# Fitting an antibody Fv to an archaeal 4VR domain protein

A histidine sits near the end of a helix in this target, an archaeal 4-vinyl reductase (4VR) domain-containing protein. Around it lie a glutamate, a tyrosine, the basic side chains of another helix and serine-rich loops. Every complex described here is a model, and every binding outcome is a prediction drawn from such models, not a measurement.

Target: MSKAVINILKENEARFGIEGQKAVNDALIKTGYDMGRQIAKNVEIPSDVSDVEIMSFLGTIINTQSWTSIEAPKIDNMDACSFKILWCPLQDVYSAFDCRVQRYLVQGIINYFREHVLSSDFQVEFKSTIPSGAEVCQFVIERKKPGESEDKWEVYSKLLERKALKRLKERKNID

Starting Fv: VH: QVQLVQSGAEVKKPGASVKVSCETSGYTDTKYHVSWVRQAPGHGLEWMGWIFPSDGETNYAQKLQGRVTMTTDTSTSTAYMELRSLRSDDTAVYYCARSRSARQGFDYWGQGTLVTVSS VL: DIQMTQSPSSVSASVGDRVTITCRASQGIGDNLAWFQHKPGKAPKLLIYAASRLHSGVPSRFSGSGSGTDFTLTISSLQPEDFATYYCQQSTYSSSTFGQGTRLEIK

Backbone model:
């Protein structure tokens, strides 16, 4: 399924440039938001869990639904939890840029929880990915610092999107 | 500056309905919950529910389920709380308050609206 | 539902005194607790959220502590403007409850 989504994203980028890219990203965020709503309504969240424990649980659900092989979540401290993805079914077909699809789905889920469930904002950072040459994918879900307006992943995702458009333009010029 | 301004006091008979308004200003209302809290004379505070203006999603206190409806009009930045089938023990001051999420504190409150239910 | 029980129901104290108000939850709520000050004729005012975090603009003489089921609000040096009723509140995604209140009277 992720292969189909990345092909749709790339086709929209090729035909419509930045507007096509934005349309697919917005749809992924909306899909993630609706997934977050379903999780919150269907799962009874205990009254005594912390925000980081909620995010750890959420990370486990997301990775289980993605058919990835993961280690159990590690709560690093009151502000962060981390995961390792030991094997990904798309690791041999994805480029480093293609992991951005999962990023936008996850962002949507986090947006719902931030708005309705959590007491603070959290962000996701991929420390390493198998498509980029690492032995494992490793990511961290961490509390945003006071005053931090954009998350680290959003800034990085915008950079990757600009690079993708630039490479598409360069490929047309070479051919 | 953040403001929540509520409609004026109301007197109602048992069995009627009341709709209290809460006009918000000084912030982006689509990013905050609006909760409703009431206080009967001689009693403490009682949470009634919340609404998220961006999509109209609501959660109501179980005690009030079926009698309360919360809505918003984003074009006027106004939240509404309607309580139906009024009883004398619904006499209270009704407050709206905002929060970033259902689990964060209520940092700004409306001035309160007295609703009196008497025969 | 989670019941919140405050004690004492009222307290009389002098300016400069240290005052402690307690709140007990009927089951564990982690640190999901807020404290409010409510004066007659005014809207409630947020003091503390997440059990111990001071809300912006609240004097540092107010502090909160506790986790799980037992929580306290402390006023380290009571001022004349602190005469009010104080409420604790727990919140979850689907519900919220307040304590019954503690009235603080200045001698």
């Amino acid at each position: 399924m992720s292969k189909a989504v990345i092909n749709i994203l790339k086709e929209n980028e090729a035909r419509f440039g930045i507007e096509g890219q934005k349309a697919v990203n917005d749809a992924l965020i909306k899909t993630g938001y609706d997934m977050g709503r379903q999780i919150a309504k269907n799962v009874e969240i205990p009254s005594d869990v912390s925000d980081v424990e909620i995010m750890s649980f959420l990370g486990t659900i997301i990775n289980t639904q993605s058919w990835t092989s993961i280690e159990a979540p590690k709560i690093d401290n009151m502000d962060a939890c981390s995961f390792k993805i030991l094997w990904c079914p798309l690791q041999d077909v994805y480029s480093a840029f293609d992991c951005r699809v999962q990023r936008y789905l996850v962002q949507g889920i986090i947006n719902y929880f931030r708005e309705h469930v959590l007491s603070s904002d959290f962000q996701v950072e991929f420390k390493s990915t198998i498509p980029s040459g690492a032995e494992v994918c490793q990511f961290v879900i961490e509390r945003k610092k006071p005053g931090e307006s954009e998350d680290k992943w959003e800034v990085y995702s915008k950079l990757l999107e600009r690079k993708a458009l630039k490479r598409l333009k360069e490929r047309k010029n070479i051919d | 500056q953040v403001q929540l301004v509520q409609s004026g006091a109301e007197v109602k008979k048992p069995g009627a309905s009341v709709k209290v308004s809460c006009e918000t200003s000084g912030y982006t209302d689509t990013k905050y919950h609006v909760s409703w809290v009431r206080q009967a004379p001689g009693h403490g505070l009682e949470w009634m529910g919340w609404i998220f203006p961006s999509d109209g999603e609501t959660n109501y206190a179980q005690k009030l389920q079926g009698r309360v409806t919360m809505t918003t009009d984003t074009s006027t930045s106004t939240a509404y709380m309607e309580l139906r089938s009024l009883r004398s023990d619904d006499t209270a001051v009704y407050y709206c308050a905002r929060s970033r999420s259902a689990r964060q504190g209520f940092d700004y409150w409306g001035q309160g609206t007295l609703v009196t239910v008497s025969s | 539902d989670i019941q919140m029980t405050q004690s004492p129901s009222s307290v009389s104290a002098s300016v400069g005194d240290r005052v402690t108000i307690t709140c007990r939850a009927s089951q564990g709520i982690g640190d999901n607790l807020a404290w409010f000050q409510h004066k007659p004729g005014k809207a409630p005012k947020l003091l503390i959220y997440a059990a111990s975090r001071l809300h912006s603009g609240v004097p540092s003489r107010f502090s909160g502590s506790g986790s799980g089921t037992d929580f306290t609000l402390t006023i380290s040096s009571l001022q004349p403007e602190d005469f009010a009723t104080y409420y604790c509140q727990q919140s979850t995604y689907s519900s919220s409850t307040f304590g019954q209140g503690t009235r603080l009277e200045i001698k």

Numbering runs sequentially along each chain, without antibody insertion codes. Binder residues carry a VH or VL label, and unlabelled residues belong to the target. Each variant is compared with the parent sequence, the best design up to that point.

## VH P53M

Predicted affinity rises sharply with VH P53M. The starting Fv has no reliable placement on the target, and this variant does. Yet VH M53, in CDR-H2, makes no lasting target contact, so the gain is probably indirect. Removing proline frees the backbone and may let neighbouring VH F52 settle against E115 and H116. The swap enters the parent sequence.

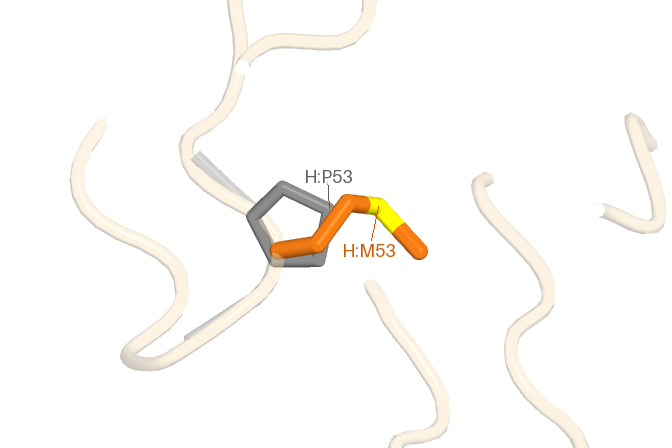
VH P53M is shown with no target residue near enough to draw; close-ups colour the old side chain gray, the new one orange and target residues blue. Throughout, dashed lines are the polar contacts of just the one model drawn; the text goes by what most predictions agree on, which may be fewer bonds.

## VH F52N + VH A102S + VL G28S

With these swaps, predicted affinity falls steeply. In the parent sequence, VH F52 rests against E115 and H116, VH A102 in CDR-H3 forms a main-chain hydrogen bond with H116, and the backbone of VL G28 in CDR-L1 bonds to S47. The variant cannot be placed with confidence. Trading a ring for a small polar amide could be costly, but no swap can be singled out, and none is kept.

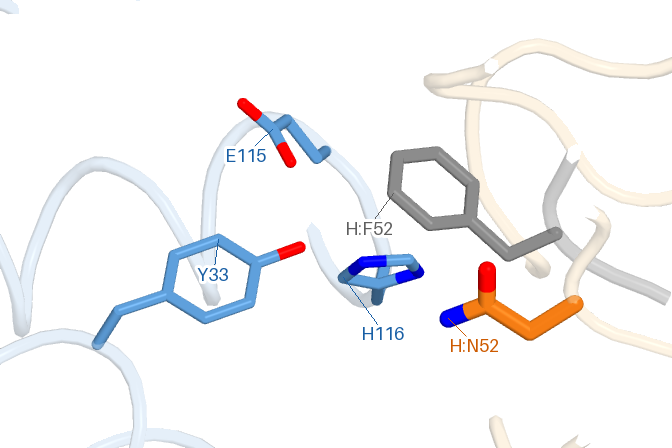
VH F52N is shown with target Y33, E115 and H116.

## VH R103K

VH R103K leaves predicted affinity about level. The CDR-H3 arginine hydrogen-bonds to the V49 backbone and leans on V117, whereas lysine lies against S119 instead. A long, positively charged side chain seems to serve here even when its contacts shift. The parent sequence retains arginine.

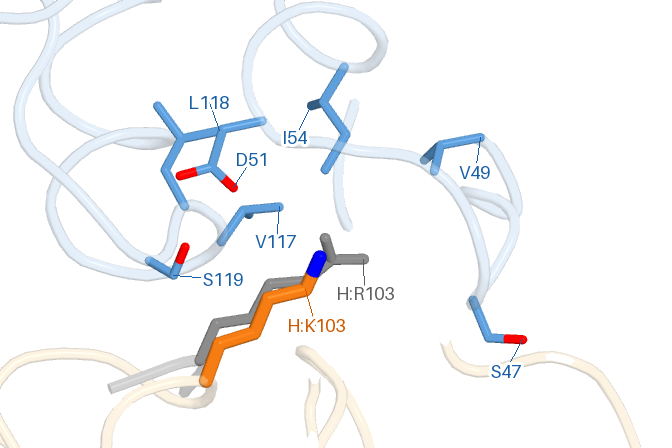
VH R103K is shown with target S47, V49, D51, I54, V117, L118 and S119.

## VH F52Y + VL G28E + VL Y93K

A large fall in predicted affinity follows this combination. VL Y93, in CDR-L3, normally nestles among A40, K41, Y112, H116 and V117 and hydrogen-bonds to Y112. Lysine would remove that ring and bring positive charge near K41. However, the other swaps also alter residues touching E115, H116 and S47, and the model yields no trustworthy pose to separate their effects. All are discarded.

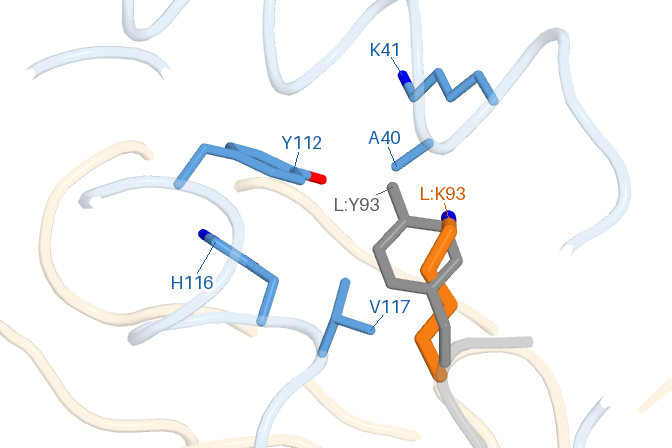
VL Y93K is shown with target A40, K41, Y112, H116 and V117.

## VL T92D

Predicted affinity rises with VL T92D. Threonine and aspartate both only graze S47 from CDR-L3, so the visible changes lie elsewhere: VH R103 gains a hydrogen bond to the P46 backbone, while VL Q27 loses one to S47. The new negative charge may help position the arginine, though the contacts do not establish this. VL D92 is carried forward.

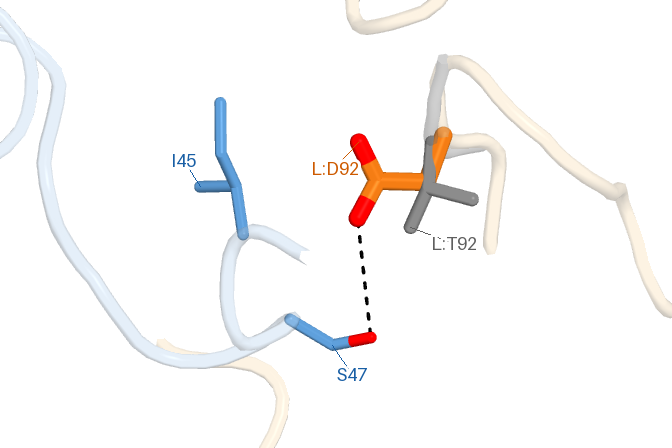
VL T92D is shown with target I45 and S47.

## VH F52L

On its own, VH F52L makes predicted affinity fall a long way. The phenylalanine contacts with E115 and H116 give way to an uncertain placement of the whole Fv. Leucine is also hydrophobic, so in this parent sequence side-chain shape appears to matter as well. Phenylalanine stays.

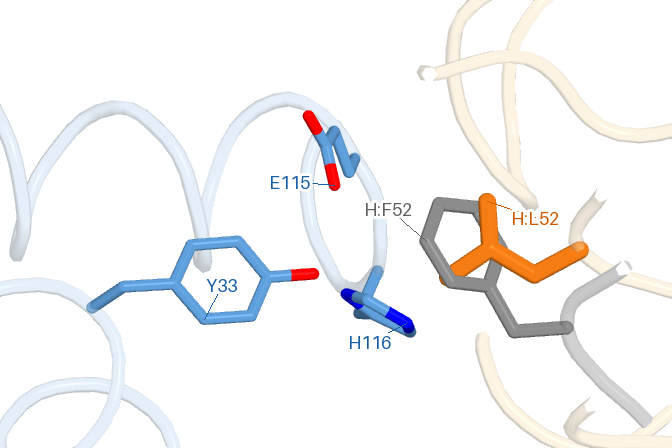
VH F52L is shown with target Y33, E115 and H116.

## VH F52V + VH R100L + VL D92Q

Predicted affinity falls heavily for this variant. Valine offers E115 and H116 much less surface than phenylalanine. The other swaps remove charges from VH R100, which brushes R114 and E115, and from VL D92 beside S47. No dependable pose emerges, so the damage cannot be apportioned. The parent sequence is unchanged.

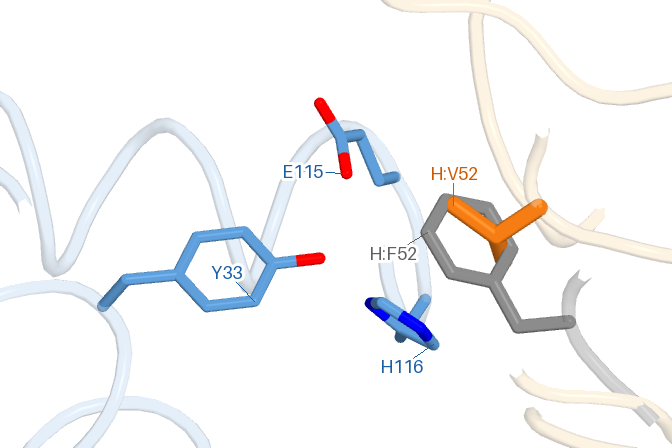
VH F52V is shown with target Y33, E115 and H116.

## VL G30L

Predicted affinity holds roughly steady with VL G30L. Glycine in CDR-L1 only skims S47 and D48, while leucine lies along D48, V49 and S50. There is room for the larger side chain, but covering this mostly polar loop apparently earns little by itself. The variant is not adopted.

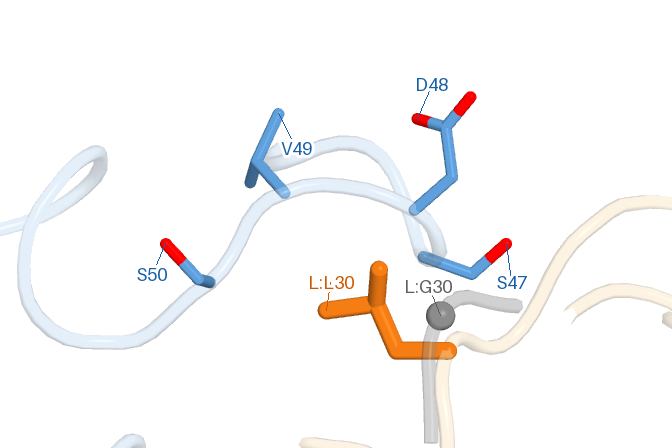
VL G30L is shown with target S47, D48, V49 and S50.

## VH K31R + VH H33S + VH E57L

Together these swaps bring a severe fall in predicted affinity. In CDR-H1 of the parent sequence, VH K31 forms a salt bridge with E115, and VH H33 both touches and hydrogen-bonds to H116. In CDR-H2, VH E57 pairs with R37 and K41 and hydrogen-bonds to Y112.

The variant has no credible pose. Arginine preserves charge, but serine shortens the reach toward H116 and leucine cannot form salt bridges. Those are plausible causes, though neither is tested alone. The swaps are dropped.

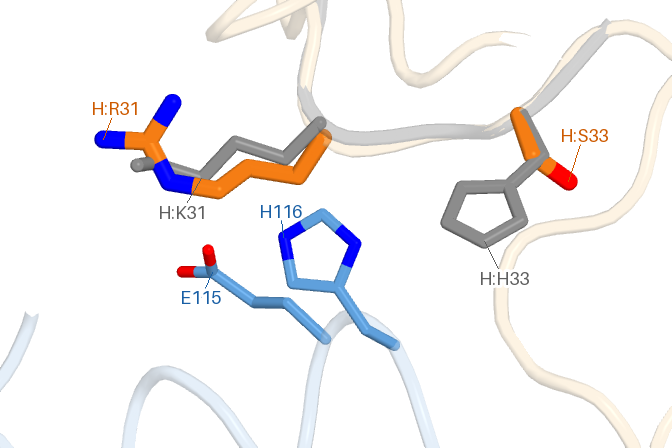
VH K31R and VH H33S are shown with target E115 and H116, with the variant laid onto the parent sequence's pose.

## VL Y93I

VL Y93I causes predicted affinity to fall. Isoleucine still touches Y112, but loses tyrosine's hydrogen bond to it and no longer reaches A40, K41, H116 or V117. The position seems to need a broad ring with a polar tip to span these helices. Tyrosine remains.

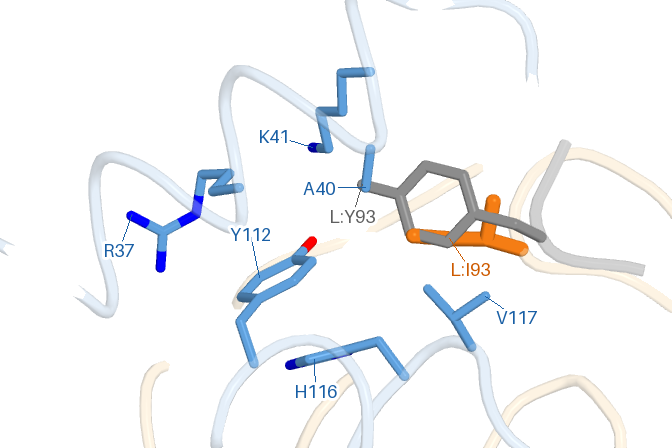
VL Y93I is shown with target R37, A40, K41, Y112, H116 and V117.

## VH R103F

Predicted affinity falls markedly with VH R103F. Phenylalanine keeps the V117 contact but gives up S119 and cannot hydrogen-bond to the P46 and V49 backbones. The loss spreads: VH W50 and VH S101 come away from H116, and VH Q104 from S119. Since lysine was tolerated without the V49 bond, flexibility and positive charge may matter more than any particular hydrogen bond. Arginine is retained.

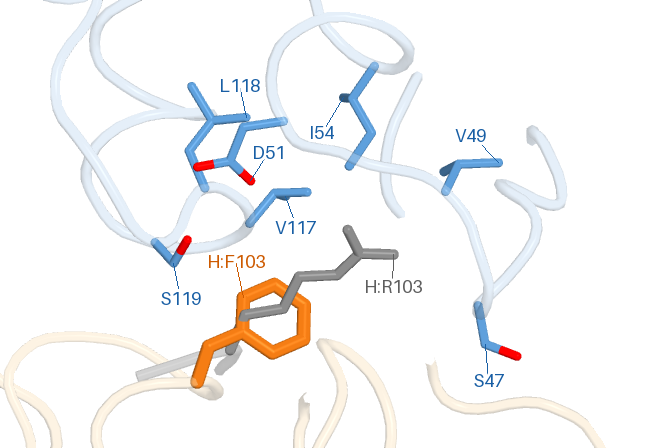
VH R103F is shown with target S47, V49, D51, I54, V117, L118 and S119.

## VH S101T + VH G105P + VL G30L

This set makes predicted affinity rise. In CDR-H3, VH T101 preserves serine's H116 contact and its hydrogen bond to the L118 backbone, and also reaches E115. VH P105, like the glycine before it, has no persistent target contact, but may stiffen the loop. VL L30 again covers D48, V49 and S50.

Elsewhere, VH R103 now touches L118, and VL G28 gains a main-chain hydrogen bond with D48. VL G30L was neutral alone, which suggests a role for the VH swaps or for the combination. All three join the parent sequence.

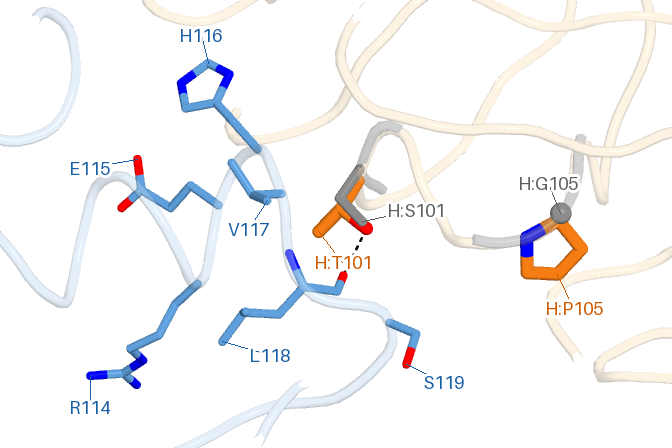
VH S101T and VH G105P are shown with target R114, E115, H116, V117, L118 and S119.

## VH F52I

Predicted affinity is essentially unchanged by VH F52I. Isoleucine keeps the H116 contact but not that with E115, and both VH W50 and VL Y93 lose touch with H116. The contacts do not explain why isoleucine is tolerated when leucine was so costly. Its different branching could matter, as could the updated parent sequence. Either way, a ring is not indispensable here, although VH F52 stays.

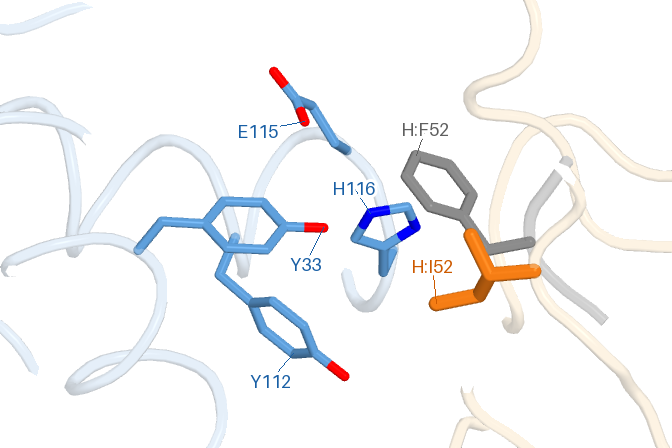
VH F52I is shown with target Y33, Y112, E115 and H116.

## VH T101S + VL L30G + VL D92T

Predicted affinity falls when these positions revert. VH S101 no longer reaches E115, VL G30 only grazes S47 and D48, and VL T92 brushes S47 where aspartate also brushed I45 and P46. VL Q27 regains its S47 bond, but VH R103 loses its P46 bond and L118 contact, and VL G28 loses its D48 bond. VH P105 is still present, so it evidently cannot sustain the gains alone. The reversions are set aside.

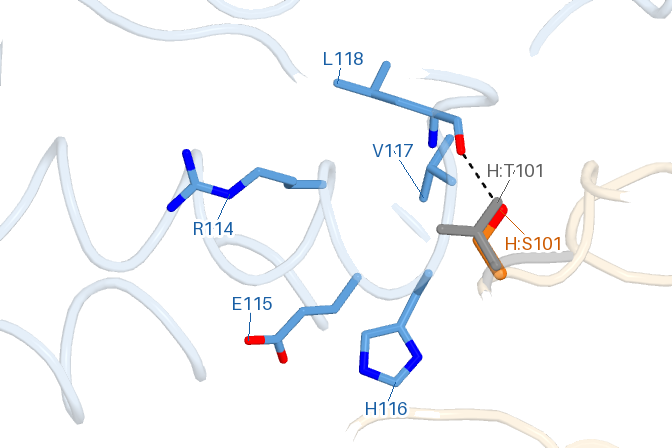
VH T101S is shown with target R114, E115, H116, V117 and L118.

## VH T101F

With VH T101F, predicted affinity falls. The ring lies against S119, S120 and D121, giving up threonine's E115 and H116 contacts and its bond to the L118 backbone. VH A102 partly compensates, touching H116 and V117 and bonding to L118 through its main chain. However, VH K31 loses its packing against E115, and the salt bridges from VH D55 to R37 and from VH E57 to K41 disappear. The bulk probably shifts the Fv on the site. Threonine is kept.

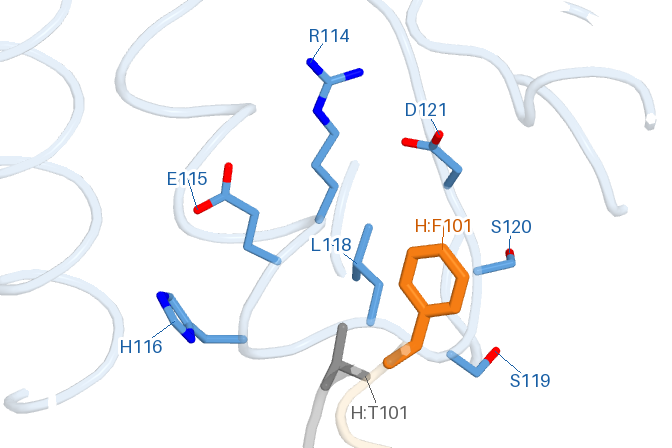
VH T101F is shown with target R114, E115, H116, L118, S119, S120 and D121.

## The resulting design

The best design carries VH P53M + VH S101T + VH G105P + VL G30L + VL T92D. Its predicted affinity is far above that of the start, and its interface is modelled with confidence.

Final Fv: VH: QVQLVQSGAEVKKPGASVKVSCETSGYTDTKYHVSWVRQAPGHGLEWMGWIFMSDGETNYAQKLQGRVTMTTDTSTSTAYMELRSLRSDDTAVYYCARSRTARQPFDYWGQGTLVTVSS VL: DIQMTQSPSSVSASVGDRVTITCRASQGILDNLAWFQHKPGKAPKLLIYAASRLHSGVPSRFSGSGSGTDFTLTISSLQPEDFATYYCQQSDYSSSTFGQGTRLEIK

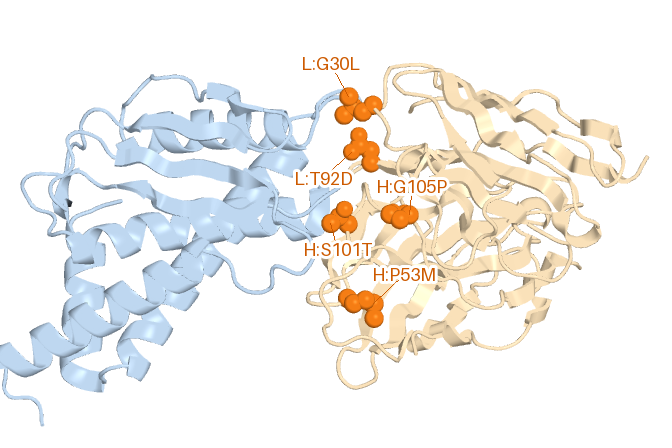
The whole final complex is shown with the target pale blue, the binder pale orange and side chains that differ from the start as orange spheres.

## What this target wants from a binder

The predictions favor surrounding H116 with the rings of VH H33, VH W50, VH F52 and VL Y93. Tyrosine suits VL 93 because it spans the helices and bonds to Y112. At VH 52, phenylalanine is the safest choice, with isoleucine tolerated in the final background.

In CDR-H3, they favor a small hydroxyl side chain at VH 101 to reach the L118 backbone, and a long, basic one at VH 103. The backbones of VH A102 and VL G28 add hydrogen bonds to H116 and the S47–D48 loop. The modelled interface also pairs charges, VH K31 with E115 and VH D55 and VH E57 with R37 and K41, although none of these residues is swapped alone.

Positions with little or no target contact matter too: methionine is favored over proline at VH 53, and aspartate over threonine at VL 92. VH T101, VH P105 and VL L30 are supported as a group. The predictions argue against phenylalanine at VH 101 or VH 103, leucine at VH 52 and isoleucine at VL 93.